# Recognizing the strands and loops of head decoration protein

The site on head decoration protein posed a problem of mixed chemistry. An exposed strand offered backbone groups for hydrogen bonding, while the neighboring loops interspersed polar and hydrophobic side chains. A binder had to cover both and compensate for the water it displaced.

Target sequence: MNNIKKFNGSRQKVVFDSMTLATYPGGVIIDNVDAKARFTDGIIPAGAVVVPSDGKFKIVNADLTATNIKGAIGLVLQDVAIEDFTQSSVVIDATVRIVALPDKEQAGAALLVKELPSLKFI

Starting minibinder, 79 residues: DLKNRFMLFARIIADKKGKVLELVLHVVSPARGYDDLRVIRFKKPISIKEAERMVDRRAEMIANKGYDVIVEQRVAYLN

The predicted pose of the binder on its target:
Amino acid sequence: MNNIKKFNGSRQKVVFDSMTLATYPGGVIIDNVDAKARFTDGIIPAGAVVVPSDGKFKIVNADLTATNIKGAIGLVLQDVAIEDFTQSSVVIDATVRIVALPDKEQAGAALLVKELPSLKFI
Amino acid sequence: DLKNRFMLFARIIADKKGKVLELVLHVVSPARGYDDLRVIRFKKPISIKEAERMVDRRAEMIANKGYDVIVEQRVAYLN
């Protein structure tokens, strides 16, 4: 039996330049509460900021502030379906295209520049 | 069971003629601390279907070891 479940998305914006790309070791499990509340189509898009919360990781479901992105580890690498235990790849070092970020991250890009200095926002 | 699950993130990066320039394969299991990131850059671009077959083969290798695999595949166009 083949234990493979495959999701093919529509065209994804190119958020990251893959010439230099480093990811958070082992990926993360993203809590689904704020993710579901923000992304009603059930998909966390590439570029969404990932923050620590109570020993776990989560998505920010609000306009970005210096407070609510404090300690951010990086940005989601690739669109991922929200599940009970959403496993995601997170980018920690890359060139990031601001215009391709999700709406709240795009609007808050200046804050992300300060919080995630290993990323080069263009 | 999360210890038996792997994620395969596949980004097929194509030019506007649909020729694949790069394939990014990222296999992770947070529960196992597993992480394998590969960026494959093609000297001679391949078709999207050829890239999809490469993704499928990688997923099959993991599944053949007895793991559950969730594949998140996307085509991204450079412009």

All structures were predicted, and every effect on binding was judged from a computed interface rather than measured. Each round made one mutation in the incumbent, the best design so far.

## The sheet face and its flanks

Round 1 changed Phe9 to Arg in the binder's first strand, and computed binding went down. The ring had rested against target Gln78, Val80, Ser88 and Ser89, whereas the arginine could not be placed reliably. A flexible, charged chain was probably a poor substitute for that broad packing surface.

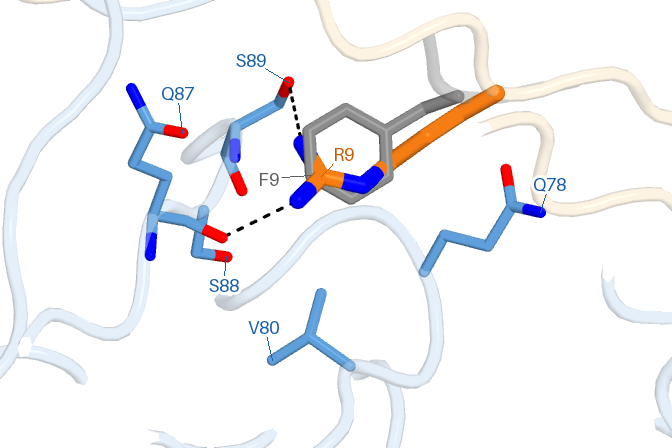
Phe9 to Arg is shown with the old side chain gray, the new one orange, and target Gln78, Val80, Gln87, Ser88 and Ser89 blue. Here and below, any dashes link polar atoms that lie close in one sampled model; only those that persist from model to model count as bonds in the text.

In round 2, Arg41 to Gln in the third strand left predicted affinity about the same. Hydrogen bonds to the backbone of target Ser18 and Met19 gave way to a glancing contact with Met19, suggesting that they had contributed little.

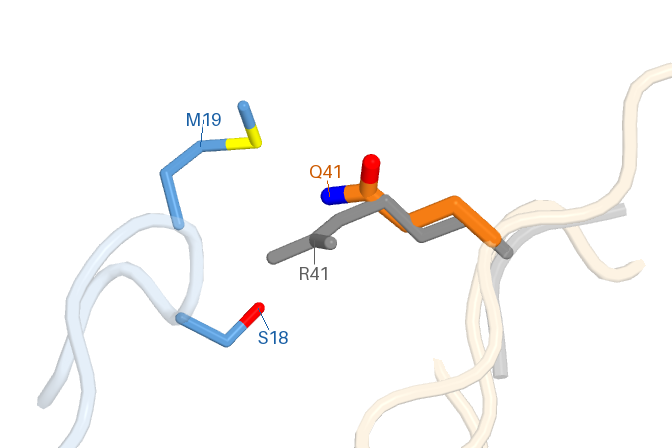
Arg41 to Gln is shown beside target Ser18 and Met19.

Asp56 to Leu, in the binder's helix, made no clear difference in silico in round 3. A salt bridge to target Lys6 disappeared, and leucine only grazed target Ile4. Exposed ion pairs compete with water, which may explain why this one was dispensable.

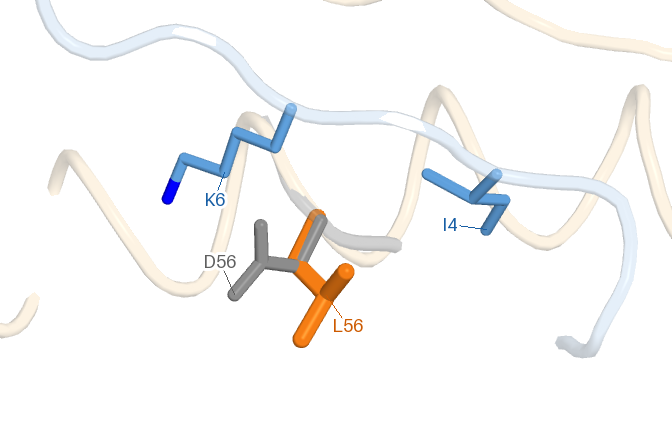
Asp56 to Leu is shown beside target Ile4 and Lys6.

Round 4 changed Ser29 to Arg in the second strand, and computed binding held steady. Serine had brushed target Gly26 and Gln87, and arginine brushed only Gly26, so its extra length found no new partner. The starting design remained the incumbent.

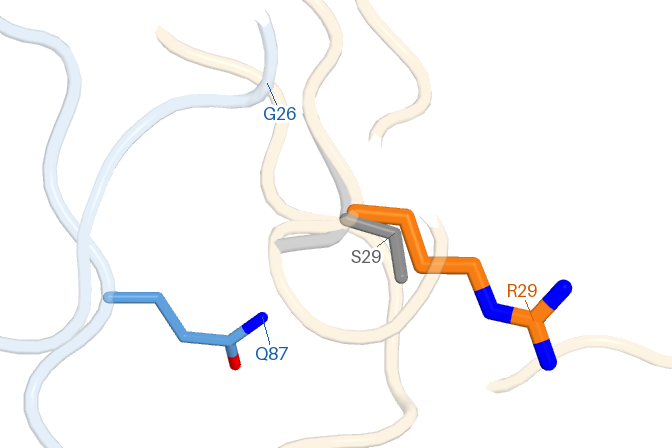
Ser29 to Arg is shown near target Gly26 and Gln87.

## The paired strands and their surroundings

Val71 to Asp, in the fourth strand, was expected to enhance affinity and became part of the incumbent in round 5. Both residues paired with the backbone of target Lys5 and Phe7 and lay against target Lys6. A carboxylate near that lysine could be favorable, although no salt bridge appeared. Contacts also shifted elsewhere, with binder Arg5 trading target Glu83 for Gln87, so the cause was uncertain.

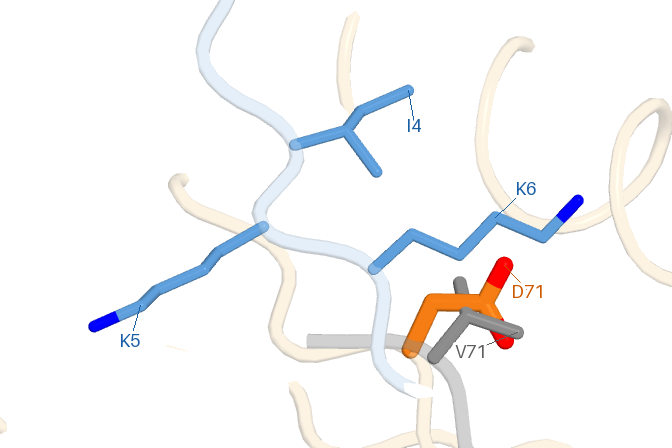
Val71 to Asp is shown alongside target Ile4, Lys5 and Lys6.

Round 6 changed Arg11 to Gln in the binder's first strand; the variant was predicted to bind more tightly and was kept. Arginine had leaned on target Phe16 and Gln78. Glutamine hydrogen-bonded to the backbone of target Leu77 and, through its own backbone, to target Gln78. The shorter, neutral amide may have fitted this loop better.

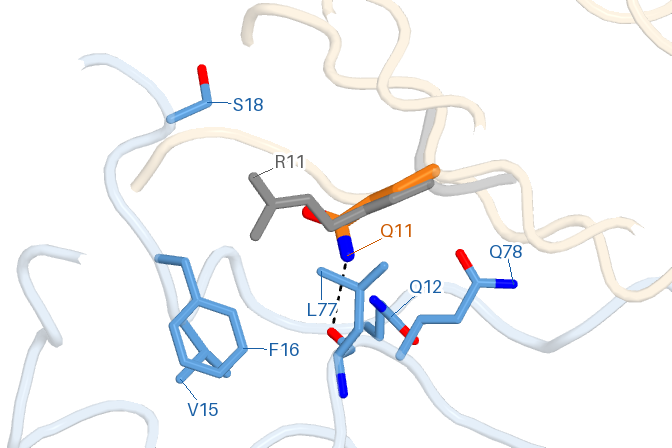
Binder Arg11 to Gln is shown with target residues including Phe16, Leu77 and Gln78.

Val75 to Tyr, in the fourth strand, underperformed in silico in round 7. Backbone pairing with target Gln12 survived, but binder Phe9, Val24 and Leu37 lost contact with target Gln87, Leu21 and Thr23, respectively. Other contacts formed, suggesting that the larger ring shifted how the sheet sat.

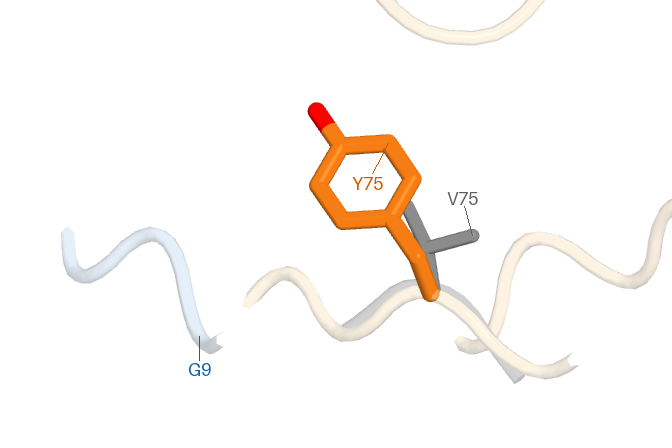
Val75 to Tyr is shown near target Gly9.

## Around target Gln87 and Ser89

Round 8 changed Met7 to Asp in the first strand, with little effect on computed binding, and the incumbent stood. Both side chains lay against target Gln87, so this contact apparently did not require a hydrophobic residue.

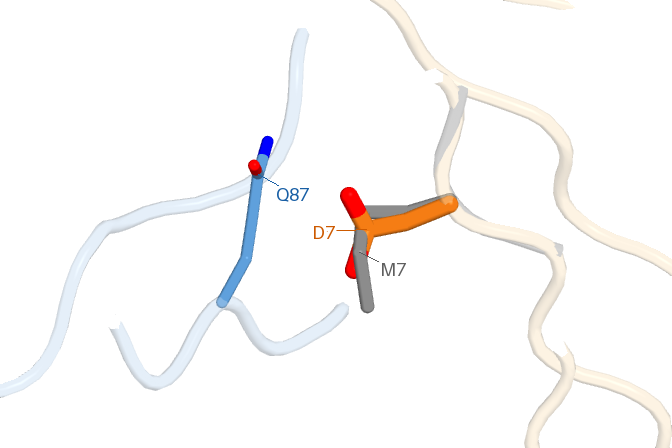
Met7 to Asp is shown against target Gln87.

With His26 to Asn in the second strand, computed binding went up, and round 9 supplied a new incumbent. Histidine had touched and hydrogen-bonded to target Thr23 and Ser89. Asparagine kept the Ser89 bond and met target Leu77, while binder Pro30 gained contact with target Gly27 and Val28. A smaller side chain may have let the surfaces settle together.

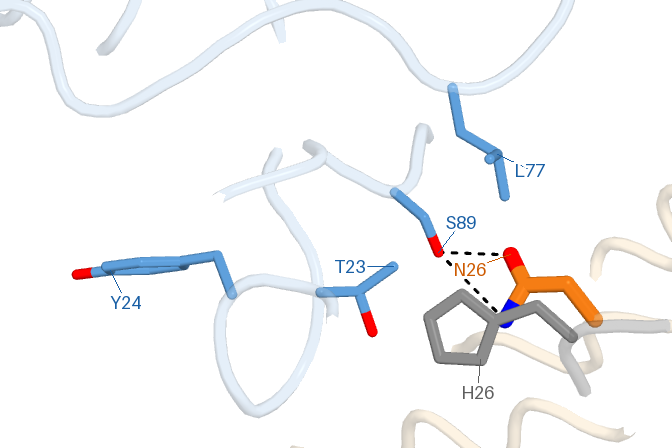
His26 to Asn is shown among target Thr23, Tyr24, Leu77 and Ser89.

Arg5 to Glu reversed a first-strand charge in round 10, left predicted affinity essentially unchanged, and was not kept. A hydrogen bond to target Gln87 replaced the salt bridge with target Glu83, perhaps an even exchange.

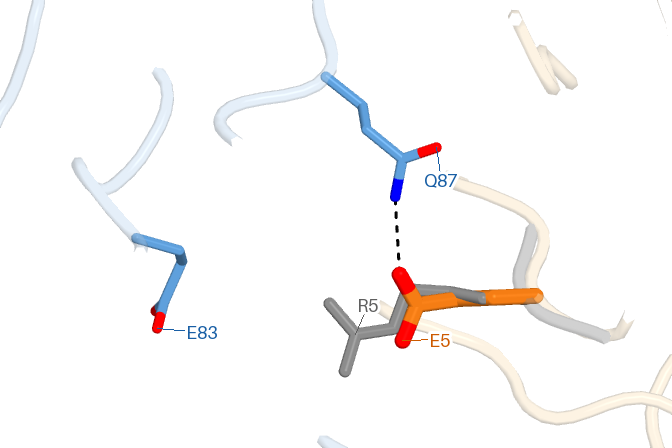
Arg5 to Glu is shown with target Glu83 and Gln87.

Round 11 changed Met7 to Phe, and the variant was predicted to bind far more weakly. The ring still met target Gln87, but binder Phe9 and Gln11 lost their packing against target Gln78, and binder Asn26 left target Leu77. Since aspartate had been tolerated here, rigid bulk was a likelier cause than the loss of methionine.

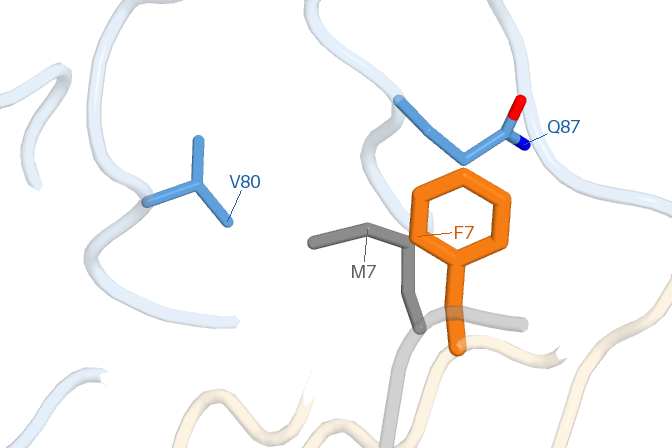
Met7 to Phe is shown beside target Val80 and Gln87.

## Along the target loop from Leu77 to Ala81

In round 12, Arg74 to Tyr in the fourth strand roughly matched the incumbent in silico. Tyrosine retained contact with target Gly9, Gln78 and Asp79 and added target Arg11, possibly offsetting the lost salt bridge to Asp79.

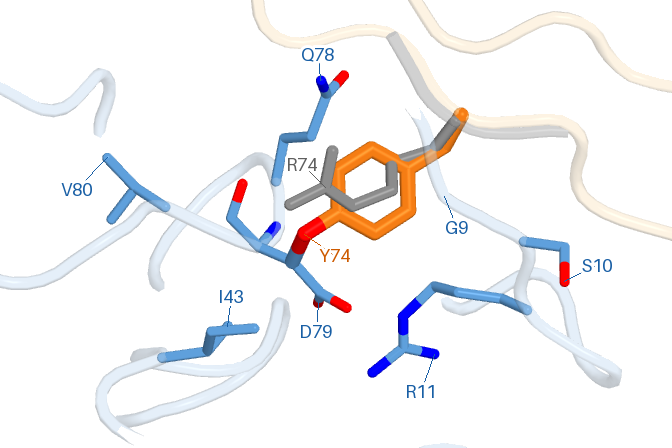
Arg74 to Tyr is shown with target residues including Gly9, Arg11, Gln78 and Asp79.

Round 13 changed Glu72 to Met on the same strand, and computed binding scarcely moved. Methionine gave up a hydrogen bond to the backbone of target Ala81 but spread across target Asp79, Val80 and Ala81. Packing seemed to compensate for polar bonding. Neither this mutation nor the preceding one was carried forward.

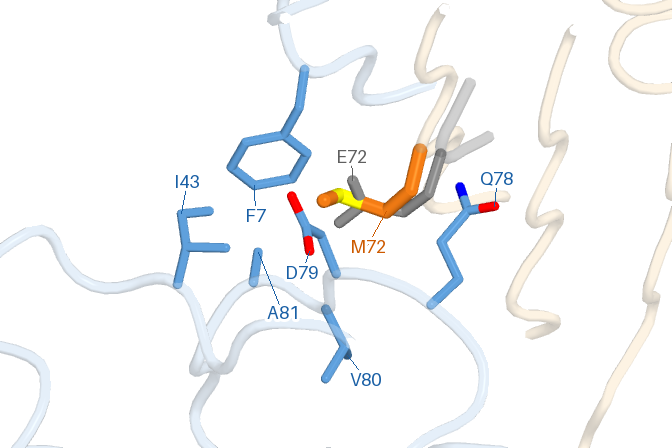
Glu72 to Met is shown with target residues including Phe7, Asp79, Val80 and Ala81.

Gln11 to Arg, which restored the binder's original residue in round 14, was expected to reduce affinity. Arginine kept the hydrogen bond to the backbone of target Leu77 but lost both packing and backbone bonding with target Gln78. The Leu77 bond alone therefore seemed insufficient to explain the preference for glutamine.

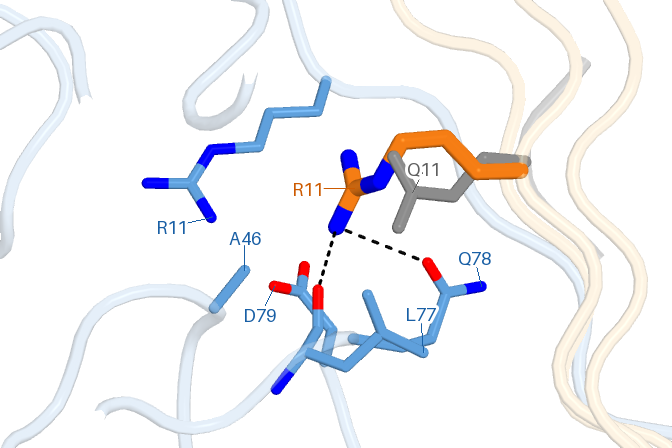
Binder Gln11 to Arg is shown with target residues including Leu77, Gln78 and Asp79.

## The rim and center of the interface

Round 15 changed Leu2 to Phe in the binder's N-terminal loop, and computed binding fell. Leucine had touched only target Phe85, while the ring also reached target Ile29 and Gln87. The contacts did not explain the decline: a larger footprint was no guarantee of a better prediction.

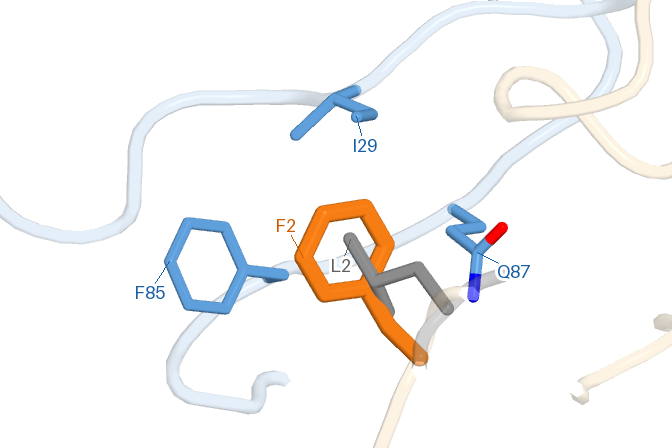
Leu2 to Phe is shown among target Ile29, Phe85 and Gln87.

Ala10 to Leu, in the first strand, underperformed in silico in round 16. Its backbone bond to target Gln78 persisted, but neighboring binder Gln11 lost its bond to target Leu77 and its packing against Gln78. The added bulk gained no target contact of its own and may have disturbed the strand.

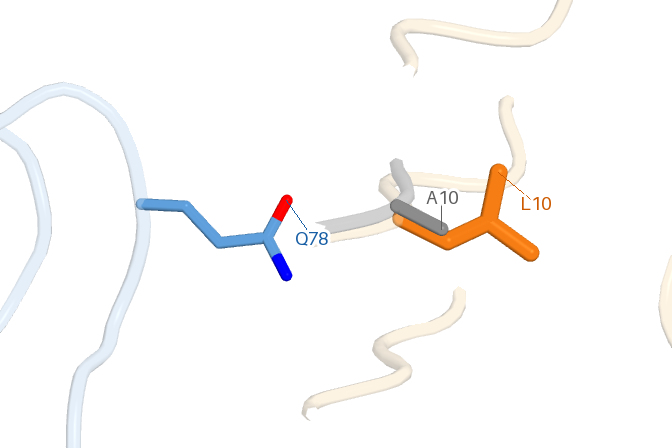
Ala10 to Leu is shown beside target Gln78.

In round 17, Glu52 to Lys in the helix had no appreciable effect on predicted affinity. Either residue only skimmed target Asn8, probably too marginal a contact for charge to matter.

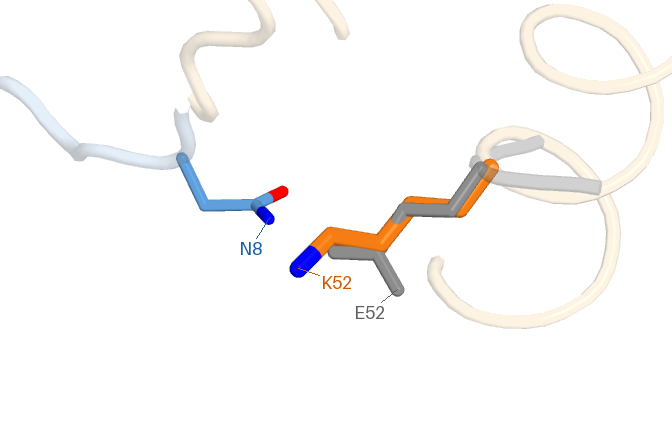
Glu52 to Lys is shown near target Asn8.

Round 18 changed Asn26 to Ser; computed binding stayed level, and asparagine was retained. Serine preserved the hydrogen bond to target Ser89 without touching target Leu77, suggesting that small size and that bond sufficed. Binder Gln11 also lost its contacts with target Gln78 at no evident cost, so they could not fully explain round 14.

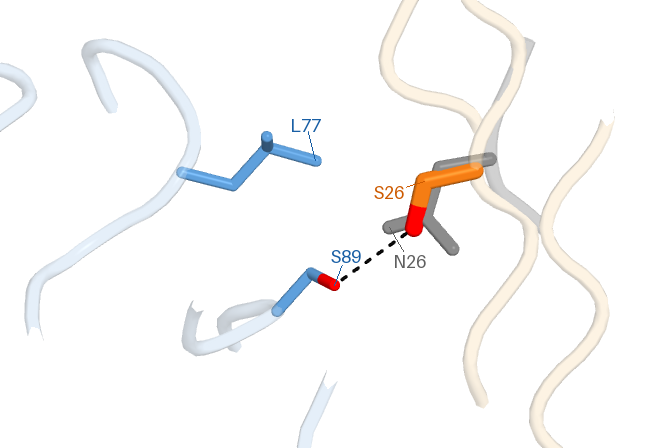
Asn26 to Ser is shown with target Leu77 and Ser89.

## The interface as a whole

The best design combined Val71 to Asp, Arg11 to Gln and His26 to Asn. It was predicted to bind far more tightly than the start, and its interface was modelled with confidence.

Final sequence: DLKNRFMLFAQIIADKKGKVLELVLNVVSPARGYDDLRVIRFKKPISIKEAERMVDRRAEMIANKGYDVIDEQRVAYLN

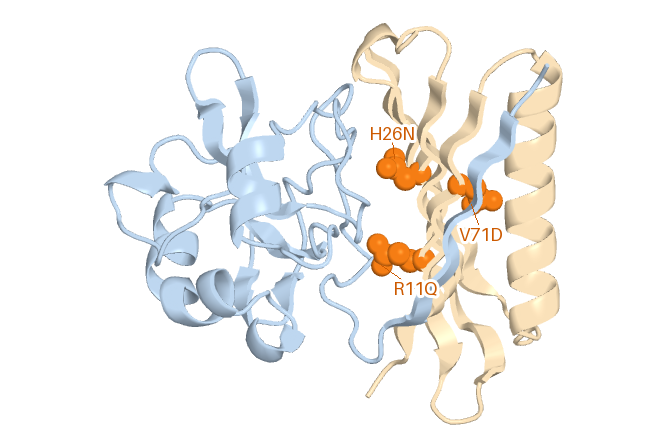
The final complex is shown with the target pale blue, the binder pale orange, and the side chains that differ from the start as orange spheres.

The predictions favored a binder whose fourth strand, from Val69 to Tyr77, paired with the target backbone from Asn3 to Arg11, with aspartate at binder position 71 beside target Lys6. Against the target loops, they favored the aromatic ring of binder Phe9, a neutral amide at position 11, and a small hydrogen-bonding side chain at position 26.

Binder positions 5, 56 and 74 each gave up a salt bridge with little computed effect. The mutations to avoid, by these predictions, were arginine at binder position 9 or 11 and added bulk at positions 2, 10 and 75, with an aromatic ring at position 7 the most costly of all.